Side chain choices for a minibinder against an integrase catalytic region

Target, the catalytic region of an integrase from Bacillota: MCEVLKVLRSSYITHIYTVKDKWCYLATVIDLYTKKVIGYAFSKTMDTELAIRAVENAYNAQKPQGKLILHSDLGSQYTSTKFQEYILSKGNIKHSFSHKGCPYDNACIESFHASLKKEEVNLATYYDFDTARLAIFEYIESWYNRKRLHSSIGYMTPQQFEVLIKKSA

Starting minibinder, 66 residues: MPPEVQREQKRESKERRMRSKIRFIAGLLKDAAESESGGVLSEDELQALLKIIRELIDAINEPLEV

Structure prediction before any mutation:
């Protein structure tokens, strides 16, 4: 159980509205063991490139040495040939798909998505892409990863828990 | 959840909410200043600006929830 969680990451796309640029899209990659958002990308278009950039940003930041599982939904961004070719090019990523209602995925993905919506997006009106991008950056890096406590990891922040795990490794 | 953690979450949320409103105002005014209209706001833009300014004032005057 714990070993599977350490190598399991999940990616999904959140829709975010702005007055000027209309719908914009946030792709996030979350480490399901630490609860940390380890990579993300934000774009005016919801396409395969958005999903690839989020995973690539996470991969480059984490530099994983062993096998890992990337979990996603069945959205066309994740099922496309281009995305599958990207995943294969890394050599150590197994791509897994969720069905609606998977308890494991629901607990982790819904926690971040719900937190983002409840604590930031539902309380804000974004003028344009750039203002949303800055607000999302501050939410993820200043608040969620570094200040937000999670009971599931012993009332630590995702950043604190990641540091602890790396020291214990 | 410990009460001090709840207060910190509410304070952080209020600060982010206020920053979001300030960024909205700044973005709207920047576009107006750079537009061919020479800084003239449409009626819809003016009403949005006034609404956001009122919300910002209300947020400043809002007591912290316990």
């Amino acid at each position: 159980m714990c070993e599977v969680l350490k190598v399991l990451r999940s990616s999904y796309i959140t829709h975010i509205y702005t007055v000027k640029d209309k719908w914009c899209y946030l792709a996030t990659v979350i480490d399901l063991y630490t609860k940390k958002v380890i990579g993300y990308a934000f774009s005016k278009t919801m396409d395969t490139e958005l999903a690839i950039r989020a995973v690539e940003n996470a991969y480059n930041a984490q530099k994983p040495q062993g096998k890992l599982i990337l979990h996603s939904d069945l959205g066309s961004q994740y099922t496309s040939t281009k995305f599958q070719e990207y995943i294969l090019s890394k050599g150590n990523i197994k791509h897994s798909f969720s069905h609606k209602g998977c308890p494991y995925d629901n607990a982790c993905i819904e926690s971040f998505h719900a937190s983002l919506k409840k604590e930031e997006v539902n309380l804000a009106t974004y003028y344009d892409f750039d203002t949303a991008r800055l607000a999302i950056f501050e939410y993820i890096e200043s608040w969620y990863n570094r200040k937000r406590l999670h009971s599931s990891i012993g009332y630590m922040t995702p950043q604190q828990f990641e540091v602890l795990i790396k020291k214990s490794a | 959840m410990p009460p001090e953690v709840q207060r910190e979450q509410k304070r952080e949320s209020k600060e982010r909410r206020m920053r979001s409103k300030i960024r909205f105002i700044a973005g709207l005014l920047k576009d107006a200043a750079e537009s061919e209209s020479g800084g003239v706001l449409s009626e819809d833009e003016l009403q949005a600006l006034l609404k956001i300014i009122r919300e910002l004032i209300d947020a400043i005057n809002e007591p912290l929830e316990v």

The site combines helices and loops. The target's helices present the aromatic rings of Y139 and W143, the acidic E120 and E138, and the basic K147. Its loops contribute V19, K20, the stretch from A124 to D128, and L149. The starting binder lays its first helix across this surface, from binder V5 against target L149 to binder D31 against target K20 and Y127.

All structures and outcomes here are computed rather than measured, so real binding may differ. Mutations are always in the binder, and each design is compared with its parent, the best design up to that point.

1. Q9N+D31E is strongly disfavored by the calculation. In the parent, binder Q9 rests against target W143, while binder D31, at the far end of the same helix, forms a salt bridge with target K20 and a hydrogen bond with target Y127. Both mutations keep the functional group but change its reach, shortening one side chain by a methylene and lengthening the other. The mutant cannot be placed reliably on the target, so there are no new contacts to inspect. Reach may matter at either position, but the pair does not show which.

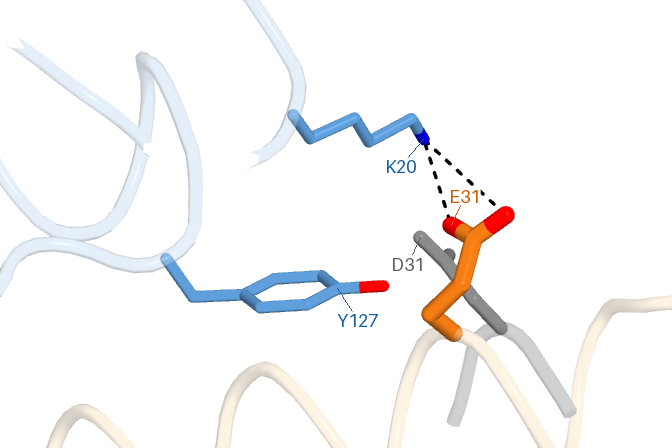
Binder mutation D31E beside target K20 and Y127, with the old side chain in gray, the new one in orange and target residues in blue. In every panel, a dashed line is a polar contact in that particular model; only those that persist from model to model count as bonds in the text.

2. A48V leaves predicted affinity about where it was. Position 48 is on the binder's second helix, and neither alanine nor the bulkier valine holds a consistent contact with the target here, which fits the neutral result. Binder P2 picks up a contact with target Y155, to no evident benefit. The starting design remains the parent.

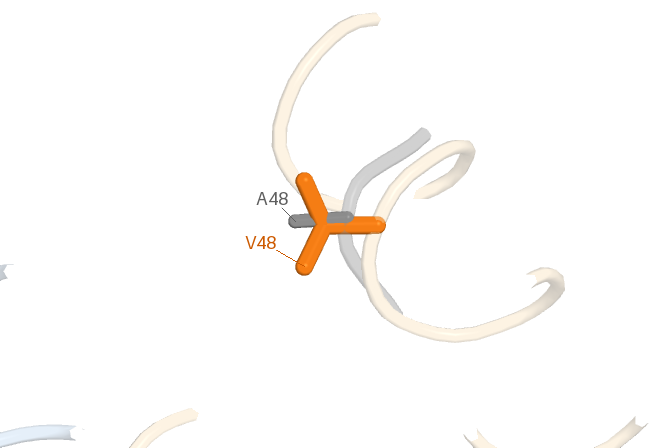
Binder mutation A48V, with no target residue near enough to be drawn.

3. With R23K+L28V, the binder is predicted to bind far more weakly. Binder R23, on the first helix, originally pairs with target E138 and leans on target T131, and binder L28 lies against target Y127. Lysine keeps the positive charge but lacks the broad guanidinium group that suits a carboxylate. Valine is shorter than leucine and less comfortable in a helix. Either change could be responsible, and the calculation gives no trustworthy complex that would tell them apart.

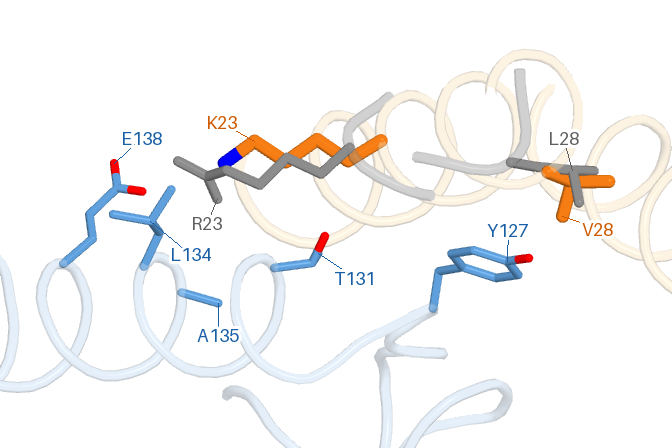
Binder mutations R23K+L28V with target Y127, T131, L134, A135 and E138.

4. E12L+S13N is predicted to be tolerated, with no gain over the parent. Leucine at binder position 12 keeps the contact with target W143 but gives up the glutamate's salt bridge to target K147. Binder S13 only grazes target E119 and L123, whereas the asparagine reaches target W143. Elsewhere, binder Q9 gains hydrogen bonds to the backbone of target K147 and L149, and binder R23 loses touch with target T131. The gains may offset the losses, or the salt bridge may simply be worth little. Neither mutation is kept.

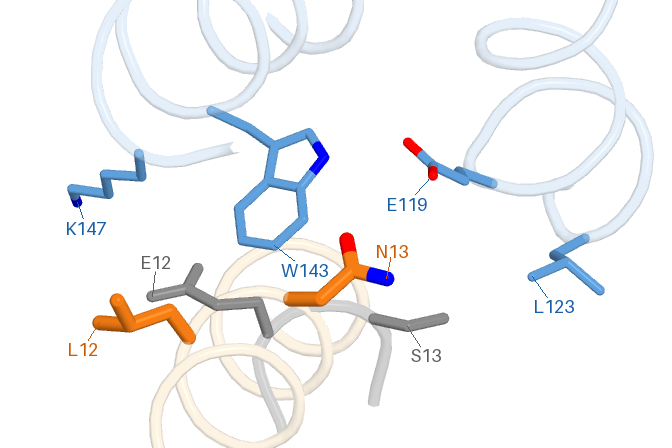
Binder mutations E12L+S13N with target E119, L123, W143 and K147.

5. R17W+L28T is expected to be a weaker binder. The parent sets R17 against target L123 and L28 against target Y127, but the mutant's position on the target is uncertain. A rigid indole may fit poorly where a flexible arginine lay, and threonine offers an aromatic ring less nonpolar surface than leucine does. Both explanations are inferences, and this design isolates neither.

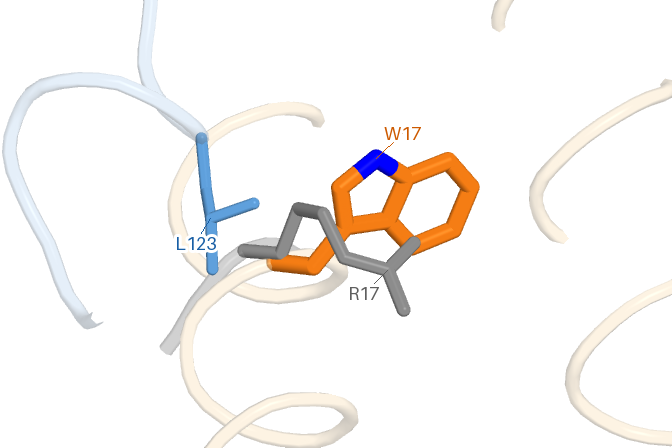
Binder mutation R17W next to target L123.

6. Predicted affinity is much lower for R19Y+R23H. These binder arginines sit a helical turn apart, and each forms a salt bridge with target E138 in the parent. Tyrosine is neutral and histidine mostly so, which would leave that carboxylate without its positive partners. No dependable bound structure emerges. Loss of charge pairing is a plausible cause, although the share owed to each position is unknown.

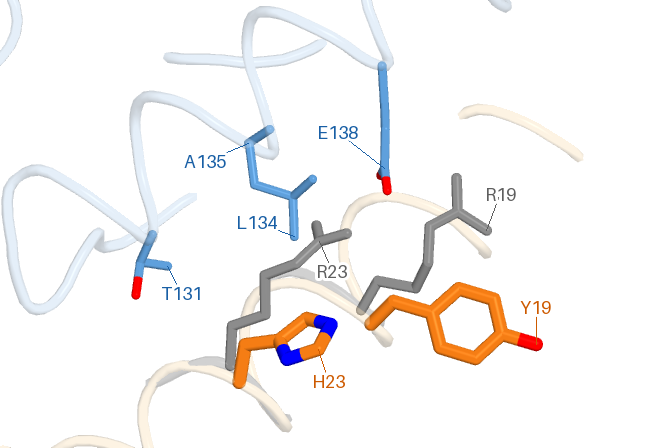
Binder mutations R19Y+R23H with target T131, L134, A135 and E138.

7. L28M+D31S makes little difference to predicted binding. Methionine takes over the leucine's contact with target Y127, and serine still touches and hydrogen bonds to that tyrosine, although the aspartate's salt bridge to target K20 is gone. This suggests that engaging the tyrosine matters more than pairing with the lysine. Methionine is also long, nonpolar and at ease in a helix, a closer substitute for leucine than the beta-branched residues in designs 3 and 5. The parent is unchanged.

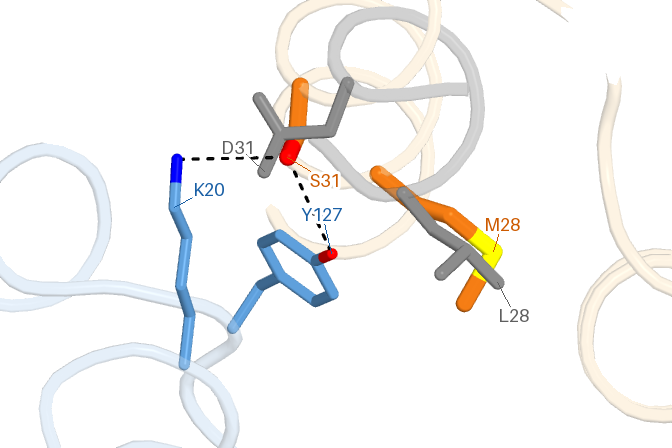
Binder mutations L28M+D31S beside target K20 and Y127.

8. E12K is predicted to be severely damaging. The parent's glutamate lies against target W143 and pairs with target K147, and with lysine in its place the binder has no well-defined position on the target. Design 4 gives up the same salt bridge without a net penalty, so its loss is probably not the whole explanation. More likely, the new positive charge is repelled by target K147.

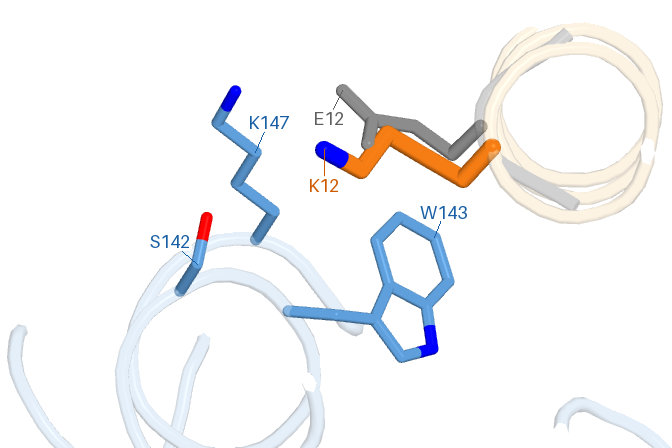
Binder mutation E12K with target S142, W143 and K147.

9. The calculation is indifferent to E12A. Alanine still touches target W143, and new contacts appear between binder E8 and that tryptophan and between binder P2 and target Y155. As a single mutation, this is cleaner evidence that the salt bridge to target K147 is dispensable. Glutamate, leucine and alanine all appear acceptable at binder position 12, which points to charge as the trouble with lysine. The starting design is still the parent.

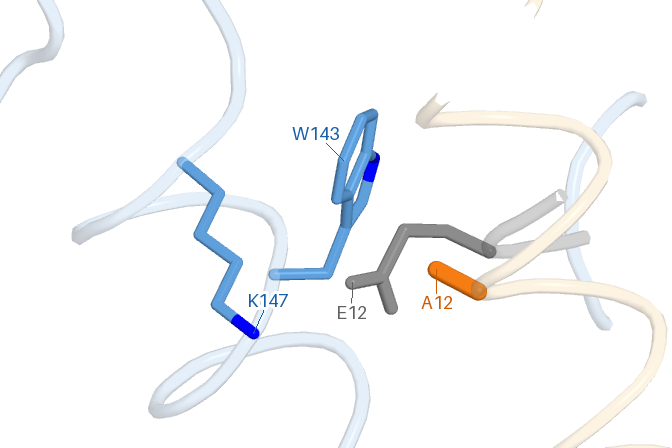
Binder mutation E12A beside target W143 and K147.

10. G27A+A48V is predicted to bind more tightly, and it becomes the parent. Glycine at binder position 27 hardly reaches target Y127, whereas the alanine's methyl group settles against it. Alanine also favors a helix more than glycine does, which may steady this part of the first helix. Binder V48 again has no consistent target contact, and binder R23 loses its contact with target T131. Since A48V alone is neutral in design 2, G27A is the likely source of the gain, though a joint effect is possible.

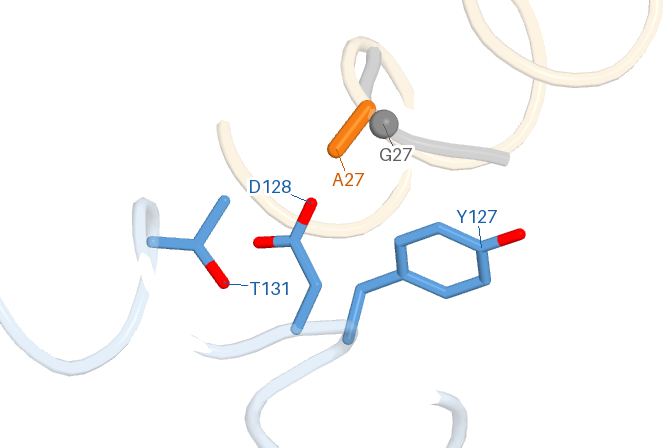
Binder mutation G27A with target Y127, D128 and T131.

11. K21H is strongly favored by the calculation and is carried forward. The lysine, on the binder's first helix, only brushes target L123, and the histidine shows no persistent target contact in this comparison, so the contacts do not explain the gain. One possibility is that removing a positive charge eases repulsion within a helix crowded with arginines and lysines.

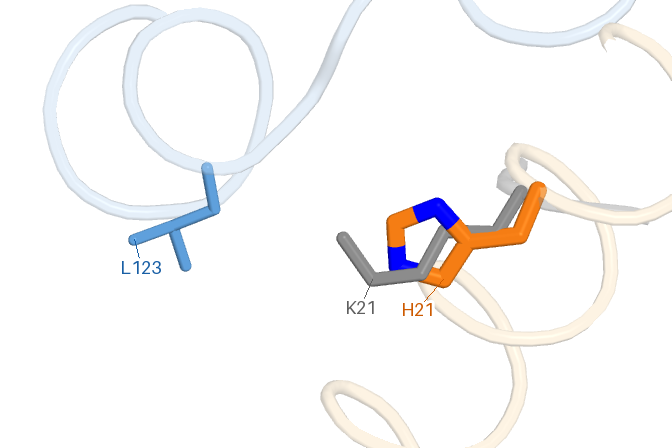
Binder mutation K21H near target L123.

12. R17L lowers predicted affinity and is dropped. Leucine keeps the arginine's contact with target L123 and adds one with target A124, so the contacts alone would suggest the opposite result. Arginine may suit this spot because its long stem can cover a nonpolar residue while its charged tip stays in water. That reading also fits design 5, where tryptophan replaces it alongside another mutation.

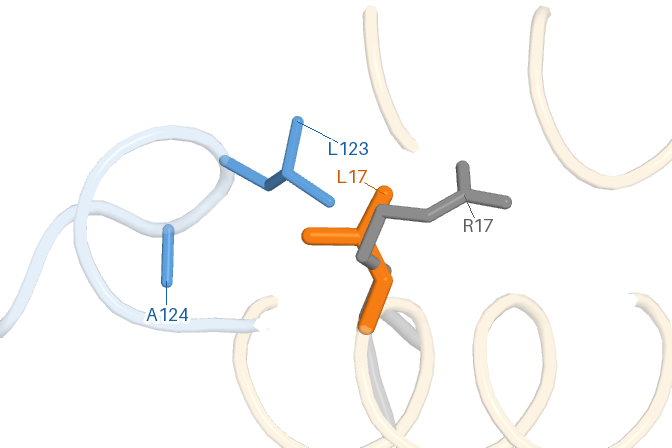
Binder mutation R17L with target L123 and A124.

13. F24A is predicted to be advantageous, and this design becomes the parent. The binder's phenylalanine lies against target V19, T125, Y126 and Y127, while alanine only skims target T125, Y127 and T131. Contacts also shift further along the helix. Binder M1 and Q9 replace V5 against target L149, and binder Q9 gains a hydrogen bond to the backbone of target K147. Binder R16 loses its hydrogen bond to the backbone of target E119, and binder R19 its salt bridge to target E138. Perhaps the bulky ring props the helix in a less favorable position, and removing it lets the binder reseat.

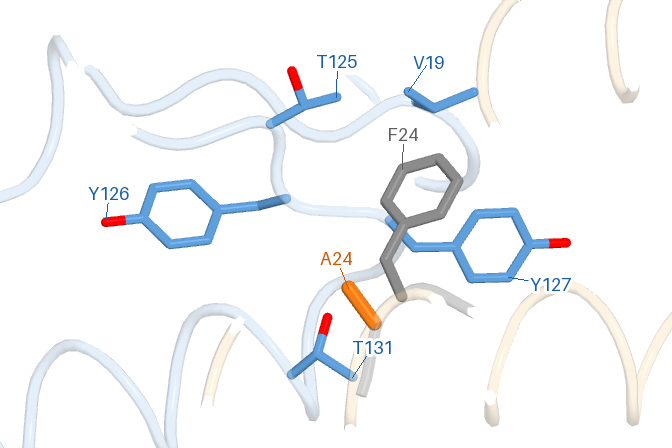
Binder mutation F24A with target V19, T125, Y126, Y127 and T131.

14. A27L is expected to be a far weaker binder. The parent's alanine sits against target Y127, and with leucine there the calculation finds no convincing way to seat the binder. The likely reason is lack of room between the helix and the target loop. Taken with design 10, this suggests a narrow size preference at binder position 27: glycine leaves a gap, alanine fills it and leucine overfills it.

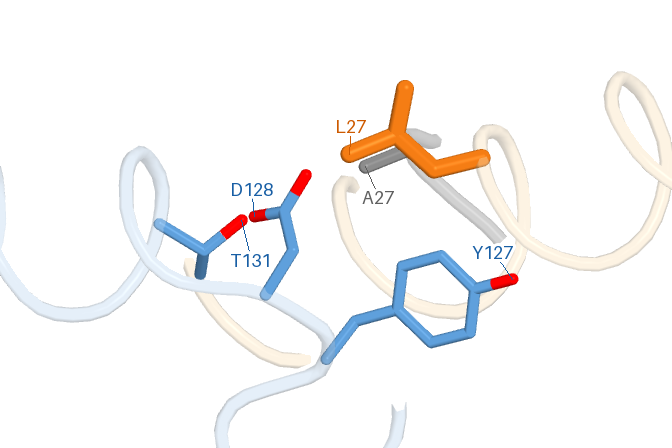
Binder mutation A27L with target Y127, D128 and T131.

15. D31H is disfavored by the calculation. Histidine stays in contact with target Y127 but loses both the aspartate's hydrogen bond to it and the salt bridge to target K20. Binder A27 also comes away from the tyrosine. Polar contacts gained by binder Q9, R16 and R19 evidently do not compensate. Because serine keeps the hydrogen bond without the salt bridge in the neutral design 7, the hydrogen bond looks like the more important loss, though histidine's bulk may contribute.

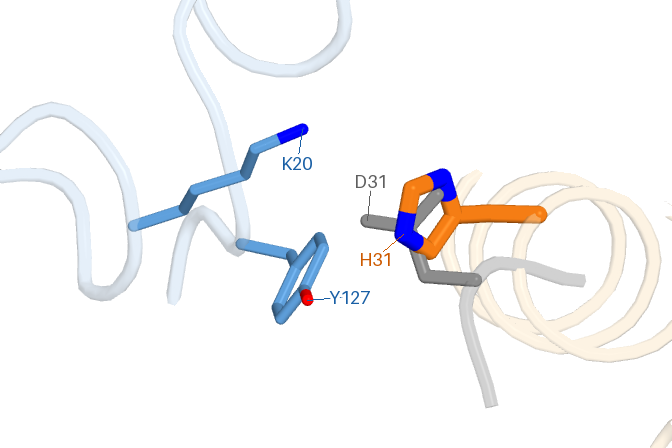
Binder mutation D31H beside target K20 and Y127.

16. L28P is predicted to be tolerated, but brings no improvement and is not kept. Proline touches target Y127 as the leucine does. Binder Q9 and R16 gain hydrogen bonds to the target backbone and binder M1 meets target Y155, while binder R16 loses contact with target E138. Proline usually disrupts a helix because it has no backbone NH to donate. It may be accommodated here because it lies toward the edge of the interface and preserves the tyrosine contact.

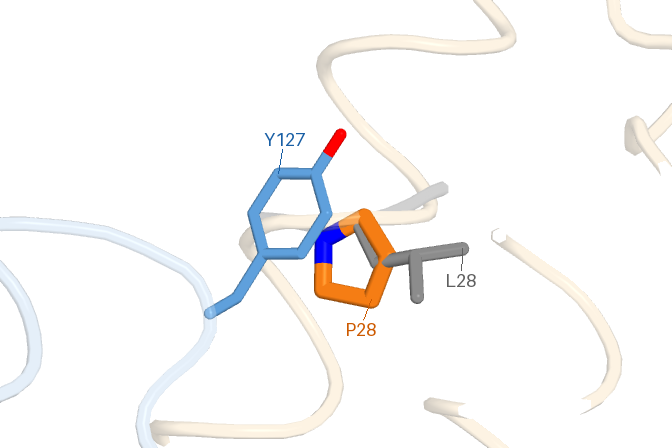
Binder mutation L28P next to target Y127.

The best design overall is design 13, which carries K21H+F24A+G27A+A48V and is predicted to bind far more tightly than the start: MPPEVQREQKRESKERRMRSHIRAIAALLKDAAESESGGVLSEDELQVLLKIIRELIDAINEPLEV

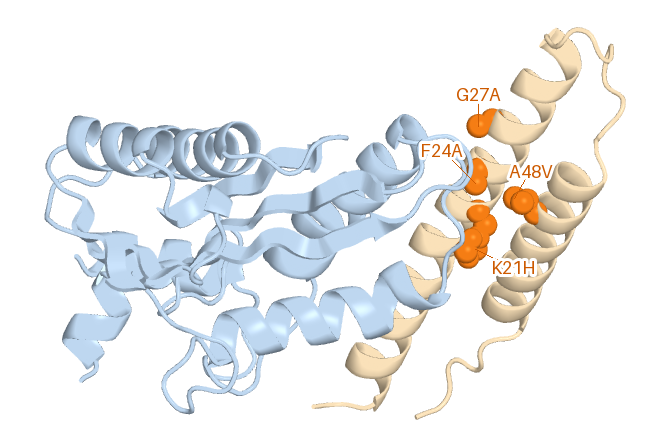
The whole final complex, with the target in pale blue, the binder in pale orange and the side chains that differ from the start as orange spheres.

The predictions favor a binder whose first helix spans the site from target W143 to target Y127. In the confidently modelled final complex, binder Q9, E12, S13 and R16 gather around the tryptophan, and binder R16 and R23 form salt bridges with target E120 and E138, respectively. Binder A27, L28 and D31 surround the tyrosine. The second helix lends support, with binder V48 against target V19, binder I52 against target T125, and binder E55 hydrogen bonding to that threonine.

On the binder, position 12 can be acidic or neutral, but lysine facing target K147 is strongly disfavored. Arginine is preferred to leucine at 17 and is the safest choice at 23, although replacements there come only in pairs. Histidine is much preferred to lysine at 21, for unclear reasons, though it does touch target A124 in the final complex.

Near the target's Y127 loop, the calculation favors small side chains, with alanine at binder positions 24 and 27. Position 28 accepts several nonpolar residues that keep contact with the tyrosine, and position 31 does best with a short hydrogen-bonding residue such as aspartate or serine. Above all, the predictions argue against bulk at 27, a positive charge at 12, and removing the arginines that face target E138.